# An antibody Fv against a DUF1828 protein

An isoleucine on one of the target's strands offers a binder two things: a hydrophobic side chain to pack against and a backbone to pair with. The target is a DUF1828 domain-containing protein from Chitinilyticum, possibly a single domain of it.

Target sequence: MHNDIELIFSPLQQKYTENDQTVEVCIYRLPDSGWTLEVVDQYNNSTIFDGEFESDQDAFDLFLSEIREQGIESFIGLAPGVVVH

Starting Fv: VH: QVQLVQSGAEVKETGESLNISCKVSGNLIDILHVSWVRQMPGNGLEWMGRIHLLLLNINYRPSFQGHVTISADKSTSTAYLQWRSLKASDTAMYYCARGVAKIKKGPSFDYLNMIWGQGTMVTVSS VL: EIVMTQSPLTLPVTPGAPASISCRSSQSLLDKNGDNLLDWYLQKPGQSPQLLIYLASNRASGVPDRFSGSGSGTDFTLKISRVEAEDVGVYYCMQSVQGYDFGQGTRLEIK

This is the structural model for those sequences.
């Protein structure tokens, strides 16, 4: 019985860049859970997708679908020091 | 159930180093971010910065960058706040907190609220 | 950096009377989903801050219905319909749009 958290990271976890914006696509699980999809922007803001995925590829495919439909900017928080109109 | 347990109170002298800790326990989704918040005696709350416990990315409030070091050990889900050389002005209560995050539910979002540790009192005398 | 301005800074209240605390932000706290990323906390003497209201108007679990939050954009209000002795402490608003910024705090006192 382990008392510490042992995370399993998908090999699909990666930095993803589009339109000069970069996010970290995090795909991970515990040994007894499904996969979690989290997207972290360059300012360290997190978007966590509700629910678990049976496969890591399903998590990544959903990420790509969101990029196609809403753009990478949908995951980006405000940059420090950027003037907002 | 998420819990944040901080290390005990510290009494130090000017010039000493210090490392205080914040252990996070709970579900996987609940242990992603830890923020540090300072409260100087008789004053309000000041966010100092945060660390992502899995990626180890750090985001400092500019006024604190270079003055403290935020770090973490992801194998133990523990965040740290460190000083190389304490000043009397570092006397304060220091809270850790699991920061807010957004939960995407299809086209909509939900919200994880901040959860606070019990605080660590740091007293620095000259 | 978002400046959060609370008023009043000290609020003496007779038991059973209503109380109202204002919080103003230097920029809009609306996110892309139309949610106001503004929370209210109470810090009782000697304790960690405790959540009262999240997303401007939602009571956290276990918070009595005498607490209510309202407002949008840059102007927000916390109301206590009937102040009780256990409500003594310092009230903070907090933005979570980018990092966190707290108001100066409003110290509620029983007079």
């Amino acid at each position: 019985m382990h008392n510490d958290i042992e995370l399993i990271f998908s090999p699909l976890q990666q930095k993803y860049t589009e339109n000069d914006q970069t996010v970290e696509v995090c795909i991970y699980r515990l040994p007894d859970s499904g996969w979690t999809l989290e997207v972290v922007d360059q300012y360290n803001n997190s978007t966590i997708f509700d629910g678990e995925f049976e496969s890591d590829q399903d998590a990544f495919d959903l990420f790509l679908s969101e990029i196609r439909e809403q753009g990478i900017e949908s995951f980006i928080g405000l940059a420090p020091g950027v003037v907002v109109h | 159930q998420v819990q944040l347990v901080q290390s005990g109170a510290e009494v130090k002298e000017t010039g000493e180093s210090l490392n205080i800790s914040c252990k996070v326990s709970g579900n996987l989704i609940d242990i992603l971010h830890v923020s540090w918040v300072r409260q100087m005696p008789g004053n309000g709350l000041e966010w100092m910065g945060r660390i992502h416990l899995l990626l180890l990315n750090i985001n400092y409030r500019p006024s604190f960058q270079g003055h403290v070091t935020i770090s973490a050990d992801k194998s133990t889900s523990t965040a740290y706040l460190q000083w190389r050389s304490l000043k009397a002005s570092d006397t304060a209560m220091y809270y850790c907190a699991r920061g807010v995050a957004k939960i995407k539910k299809g086209p909509s979002f939900d919200y994880l609220n901040m959860i606070w540790g019990q605080g660590t009192m740091v007293t620095v005398s000259s | 950096e978002i400046v959060m301005t609370q008023s009043p800074l000290t609020l003496p209240v007779t038991p059973g009377a209503p109380a109202s605390i204002s919080c103003r932000s230097s920029q809009s706290l609306l996110d892309k989903n139309g949610d106001n990323l503004l929370d209210w906390y109470l810090q009782k003497p000697g304790q960690s801050p405790q959540l009262l209201i999240y997303l401007a108007s939602n009571r956290a679990s276990g918070v009595p219905d005498r607490f209510s939050g309202s407002g949008s954009g840059t102007d927000f209000t916390l109301k206590i319909s009937r102040v009780e002795a256990e409500d003594v402490g310092v009230y903070y608003c907090m933005q979570s749009v980018q990092g966190y910024d707290f108001g100066q705090g409003t110290r509620l006192e029983i007079k």

All structures and outcomes here come from computer models, not measurements. HC and LC mark the binder's heavy and light chains, numbered sequentially along each. Every mutant is made from, and compared with, the incumbent, the best design so far.

Initially, CDR-H3 pairs with the backbone of target I48 and D50, CDR-H1 and CDR-H2 cover neighboring strands, and the LC reaches target E73 and L78.

## The strand face and its borders

HC H33A/H52Y likely makes the Fv a far looser binder than the incumbent. HC H33 originally hydrogen-bonds to target S46 and the N44 backbone, and HC H52 to target E38. Alanine cannot supply such side-chain bonds, but the mutant's pose is too uncertain to show what either replacement does.

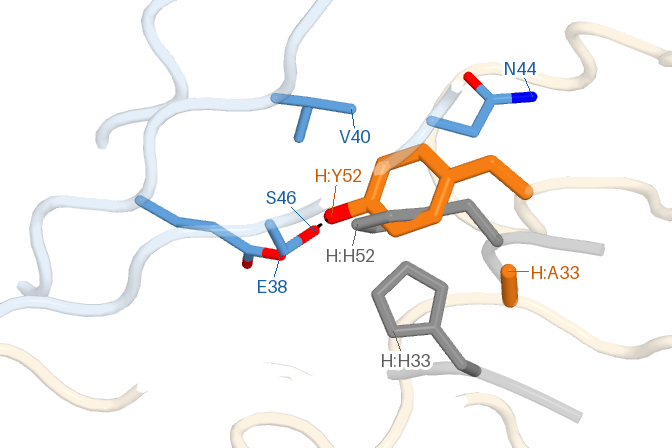
HC H33A/H52Y beside target E38, V40, N44 and S46, with old side chains gray, new ones orange and target residues blue. Here and below, any dashes link polar atoms that lie close in one sampled model; the description keeps to bonds found in a majority of the models.

What HC L32I/L112W does, in the model, is leave binding about as it was. HC I32 packs on target I48 as leucine does, and HC W112 joins it there. However, HC I29 loses I48, and HC L28 leaves target L7 and Y28, so gains and losses may cancel.

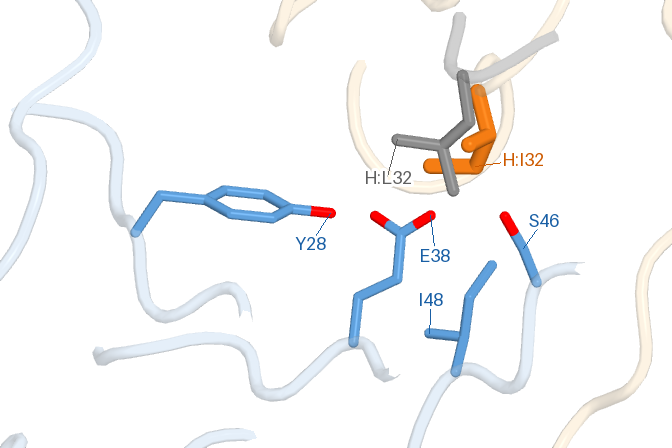
HC L32I with target Y28, E38, S46 and I48.

For HC L55D/F109L with LC Q98N, the prediction is that binding is down. HC L55 rests on target E24, C26 and V40, whereas aspartate only grazes the first two. A carboxylate probably suits this partly hydrophobic, partly acidic patch poorly. HC 109 also loses its faint touch on target T47, and LC 98 moves from target L78 to P80.

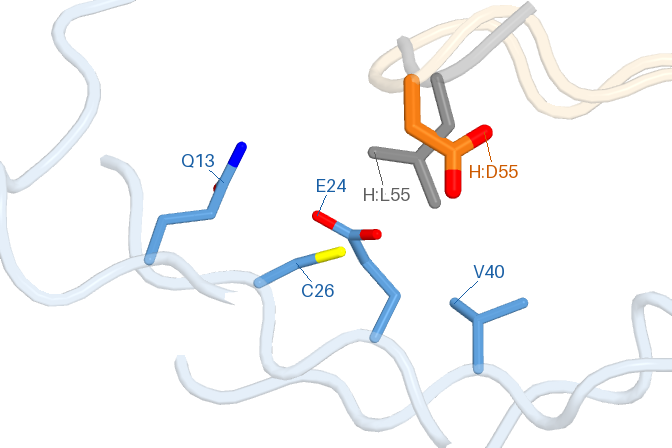
HC L55D with target Q13, E24, C26 and V40.

Assessed computationally, HC R50M/L112Y performs much like the incumbent. Methionine gives up arginine's hydrogen bond to target N45 and just brushes N44, while neither residue at HC 112 holds a steady contact. That bond appears dispensable here.

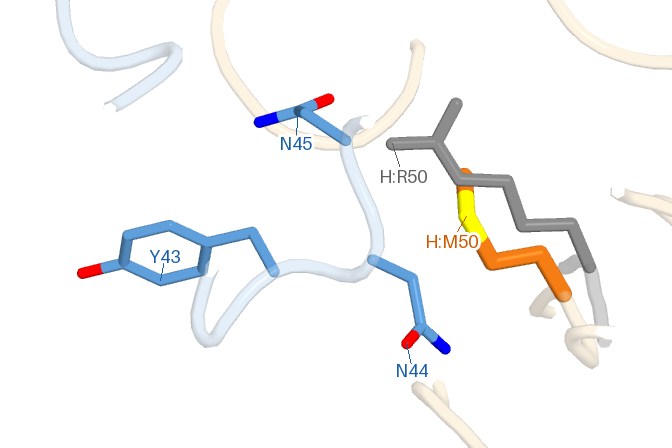
HC R50M with target Y43, N44 and N45.

HC H33Q/F109Y with LC G99L likely gives a tighter binder, and becomes the incumbent. HC Q33 keeps the bond to the target N44 backbone but loses S46, and HC Y109 skims target T47 and S74. LC L99 packs on target P80, which glycine does not steadily reach. HC R50, LC K32 and LC Q98 gain bonds to the backbone of target N44, I76 and A79, respectively. The benefit cannot be assigned to one mutation.

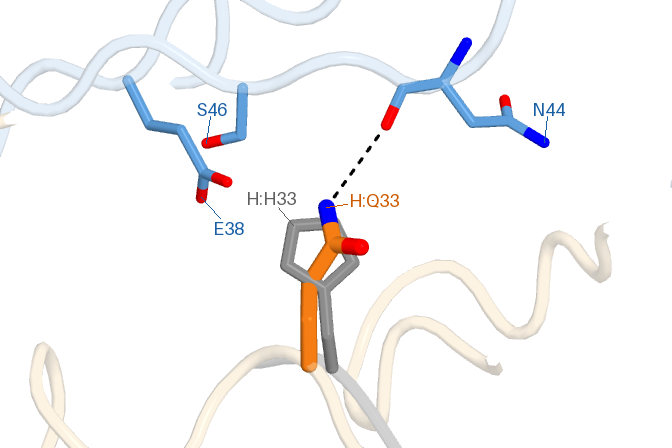
HC H33Q with target E38, N44 and S46.

The modelled effect of HC I29V/H52K/I103K is to reduce binding sharply. HC K52 and K103 form salt bridges with target E38 and D50, respectively, but HC 103 stops packing on target I48 and the shorter HC V29 hardly reaches it. The pose shifts, breaking bonds to target N44 and N45. The new charge pairs apparently cannot repay these losses.

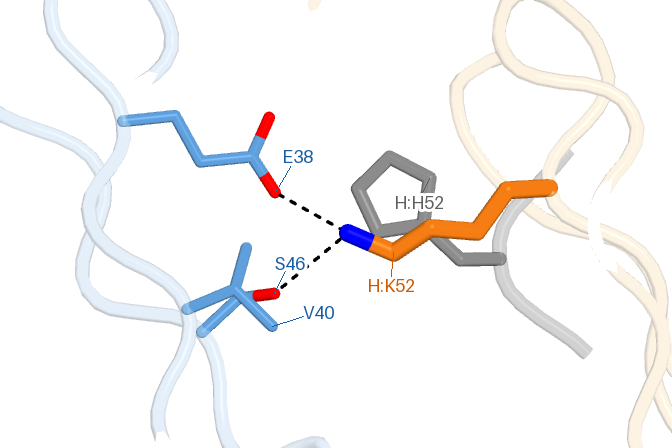
HC H52K with target E38, V40 and S46.

## CDR-H3 and the proline loop

The computed call for HC R50T/K104E with LC V97I is that binding is down. HC E104 retains the backbone pairing with target I48 and D50 but loses lysine's salt bridge to target E66, which it would be expected to repel. HC T50 drops the bonds to target N44 and N45, LC I97 loses the packing on target L78, and the pose moves.

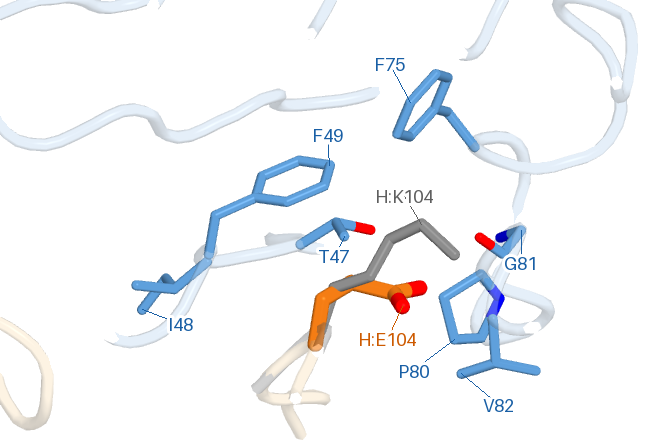
HC K104E with target T47, I48, F49, F75, P80, G81 and V82.

HC G99E with LC L99G is predicted to outperform the incumbent, and takes its place. HC 99 has no steady target contact before or after. Restoring LC glycine gives up most of that position's contact with target P80, while HC W47 now packs there. HC L28 moves to target I5, and HC I29 from target I48 to L30. The mutated residues' own contacts do not explain the gain.

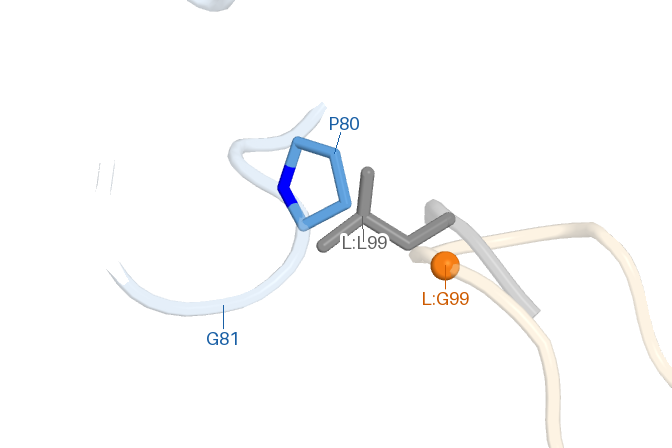
LC L99G with target P80 and G81.

## Around target N44

HC R50A/Y109G likely makes a much looser binder. Arginine's bonds to target N44 and N45 disappear, as does tyrosine's light contact with target T47 and S74. HC N57 and N59 also lose bonds, to target N44 and P80 respectively. Since methionine was tolerated at HC 50, lost bulk may matter more than lost charge, though glycine could also loosen CDR-H3.

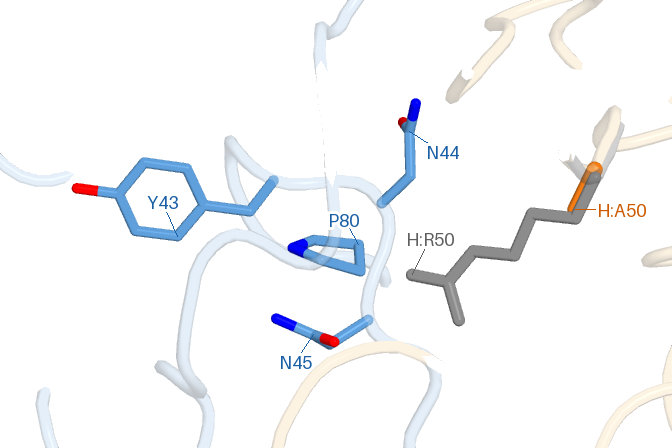
HC R50A with target Y43, N44, N45 and P80.

What HC N59L with LC K32S is expected to do is weaken binding greatly. HC N59 hydrogen-bonds to target N44 and the backbone of Y43 and P80; leucine is similar in size but has no polar group to do so. LC S32 loses lysine's bonds to the backbone of target E73 and I76, and the pose shifts.

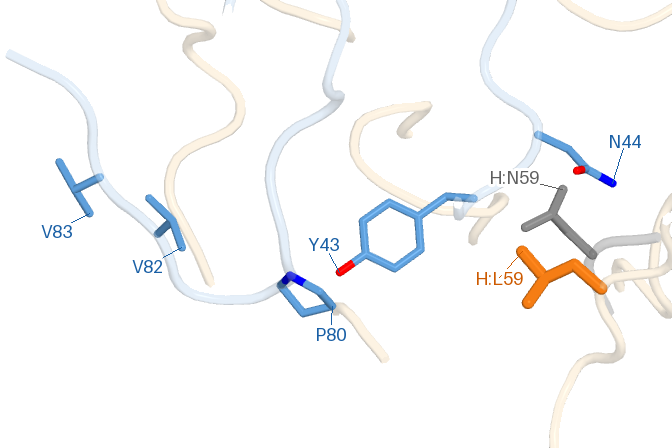
HC N59L with target Y43, N44, P80, V82 and V83.

For HC N59R with LC K32V, predicted binding is again far down. Arginine packs on target Y43 without recovering asparagine's bonds, and valine only grazes target E73 and S74. The pose shifts here too. Both mutants suggest a need for donors of suitable reach, although neither separates the two positions.

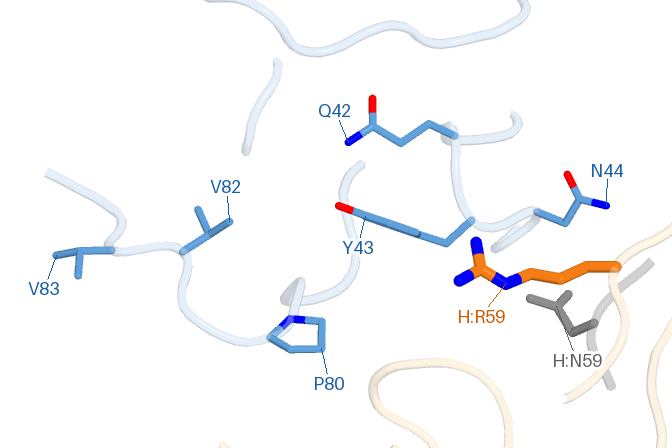
HC N59R with target Q42, Y43, N44, P80, V82 and V83.

## The CDR-H1 and CDR-H2 surface

In the model, HC L28F with LC G99Y underperforms the incumbent. HC F28 packs on target I5 just as leucine does, and LC Y99 adds packing on target P80. Yet the pose shifts, and HC I29, W47 and L54 lose target L30, P80 and F9, respectively. The rings may displace more useful contacts than they add.

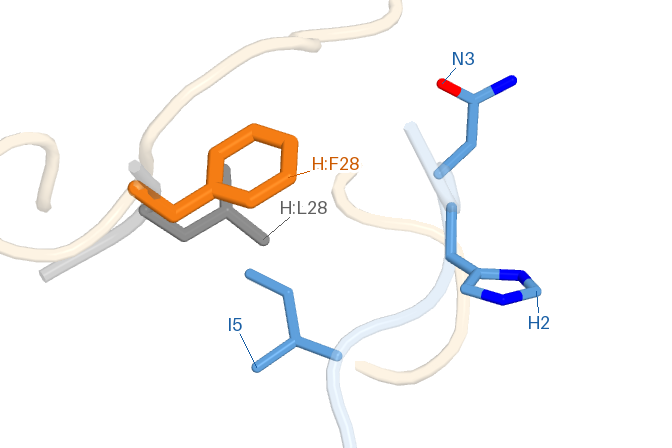
HC L28F with target H2, N3 and I5.

HC I29K/Y109W with LC G99Y likely loosens binding. HC 29 trades packing on target Y28, L30 and T36 for bonds to the backbone of target F49 and G51. HC W109 settles on target T47, and LC Y99 bonds to the target Y43 backbone and packs on P80. As the pose moves, HC W47, L54 and L55 each lose packing, which may outweigh the additions.

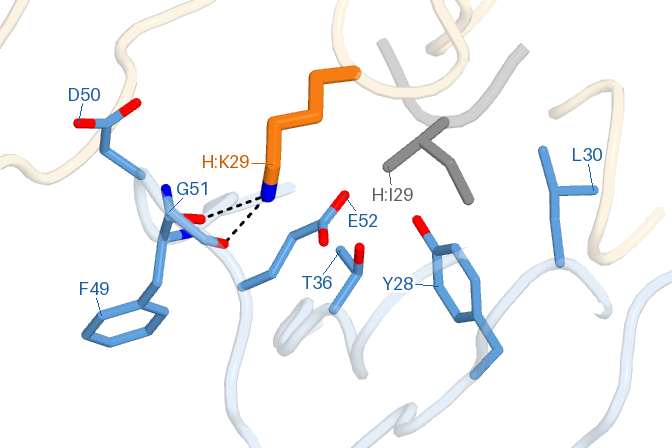
HC I29K with target Y28, L30, T36, F49, D50, G51 and E52.

What HC Q33H/H52Y/N57R does, by prediction, is boost binding, making it the incumbent. The restored HC H33 bonds to target E38, where glutamine bonded to N44. HC Y52 keeps that position's bond to E38 and adds packing on E38 and V40. HC R57 gives up asparagine's bonds to target N44 and H85, while HC L28 moves onto target Y28, R29 and L30. Tyrosine fared badly alongside HC A33, so its value may depend on its neighbors.

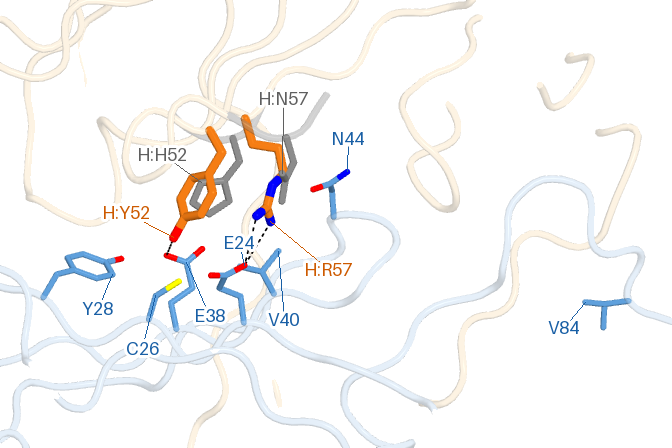
HC H52Y/N57R with target E24, C26, Y28, E38, V40, N44 and V84.

The modelled verdict on HC L28F/I31V/L32V is that binding falls steeply. HC F28 leaves target Y28, R29 and L30 for L7, HC V31 loses target I5, and HC V32 moves from target Y28 to I48. The bonds from HC H33 to target E38 and HC S75 to the target I5 backbone vanish. All three replacements are hydrophobic, so shape probably matters.

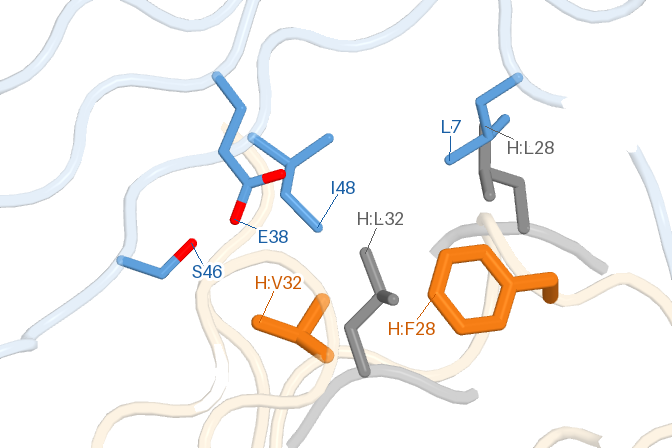
HC L28F/L32V with target L7, E38, S46 and I48, the old binder laid onto the new pose.

Finally, HC H33T/Y52F/L54A is computed to underperform the incumbent badly. Threonine makes no steady contact and phenylalanine lacks tyrosine's hydroxyl, so neither bonds to target E38. Alanine keeps target Y28 but loses leucine's packing on F9 and C26, and the pose shifts.

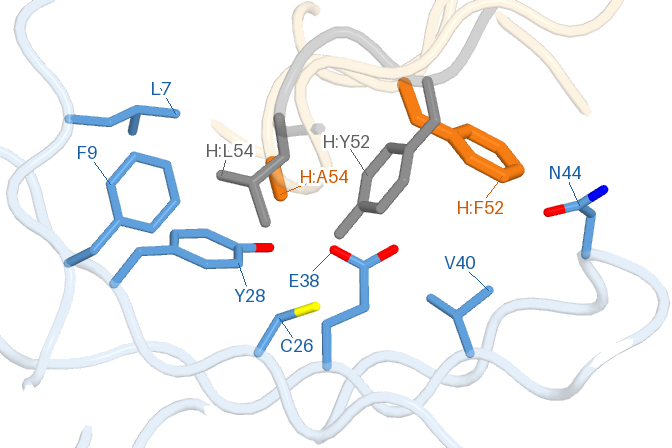
HC Y52F/L54A with target L7, F9, C26, Y28, E38, V40 and N44.

## What the target wants

The best design carries HC H52Y/N57R/G99E/F109Y, with HC 33 and LC 99 back at their starting residues. It has a confidently modelled interface and is predicted to bind far better than the start.

Final Fv: VH: QVQLVQSGAEVKETGESLNISCKVSGNLIDILHVSWVRQMPGNGLEWMGRIYLLLLRINYRPSFQGHVTISADKSTSTAYLQWRSLKASDTAMYYCAREVAKIKKGPSYDYLNMIWGQGTMVTVSS VL: EIVMTQSPLTLPVTPGAPASISCRSSQSLLDKNGDNLLDWYLQKPGQSPQLLIYLASNRASGVPDRFSGSGSGTDFTLKISRVEAEDVGVYYCMQSVQGYDFGQGTRLEIK

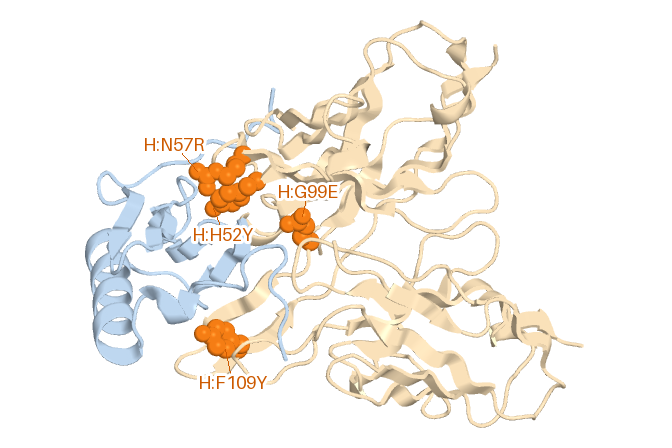
The final complex, with the target pale blue, the binder pale orange and side chains differing from the start as orange spheres.

Because mutations came in groups, individual preferences remain inferences. The predictions favor CDR-H3 backbone pairing with target I48 and D50, with HC K104 facing target E66. They favor aliphatic side chains at HC 29 and 103 against target I48, and at HC 28, 31, 32, 54 and 55 across the surface around target I5, F9, C26, Y28 and L30.

The favored polar partners are HC H33 and Y52 for target E38, HC N59 for target N44, and LC K32 and Q98 for the backbone of target E73, I76 and A79. HC 50 appears to need a long side chain.

The predictions argue against acids at HC 55 or 104, aromatic rings at HC 28 or LC 99, truncation of HC 33, 50 or 54, and trading established hydrophobic packing for new lysine contacts.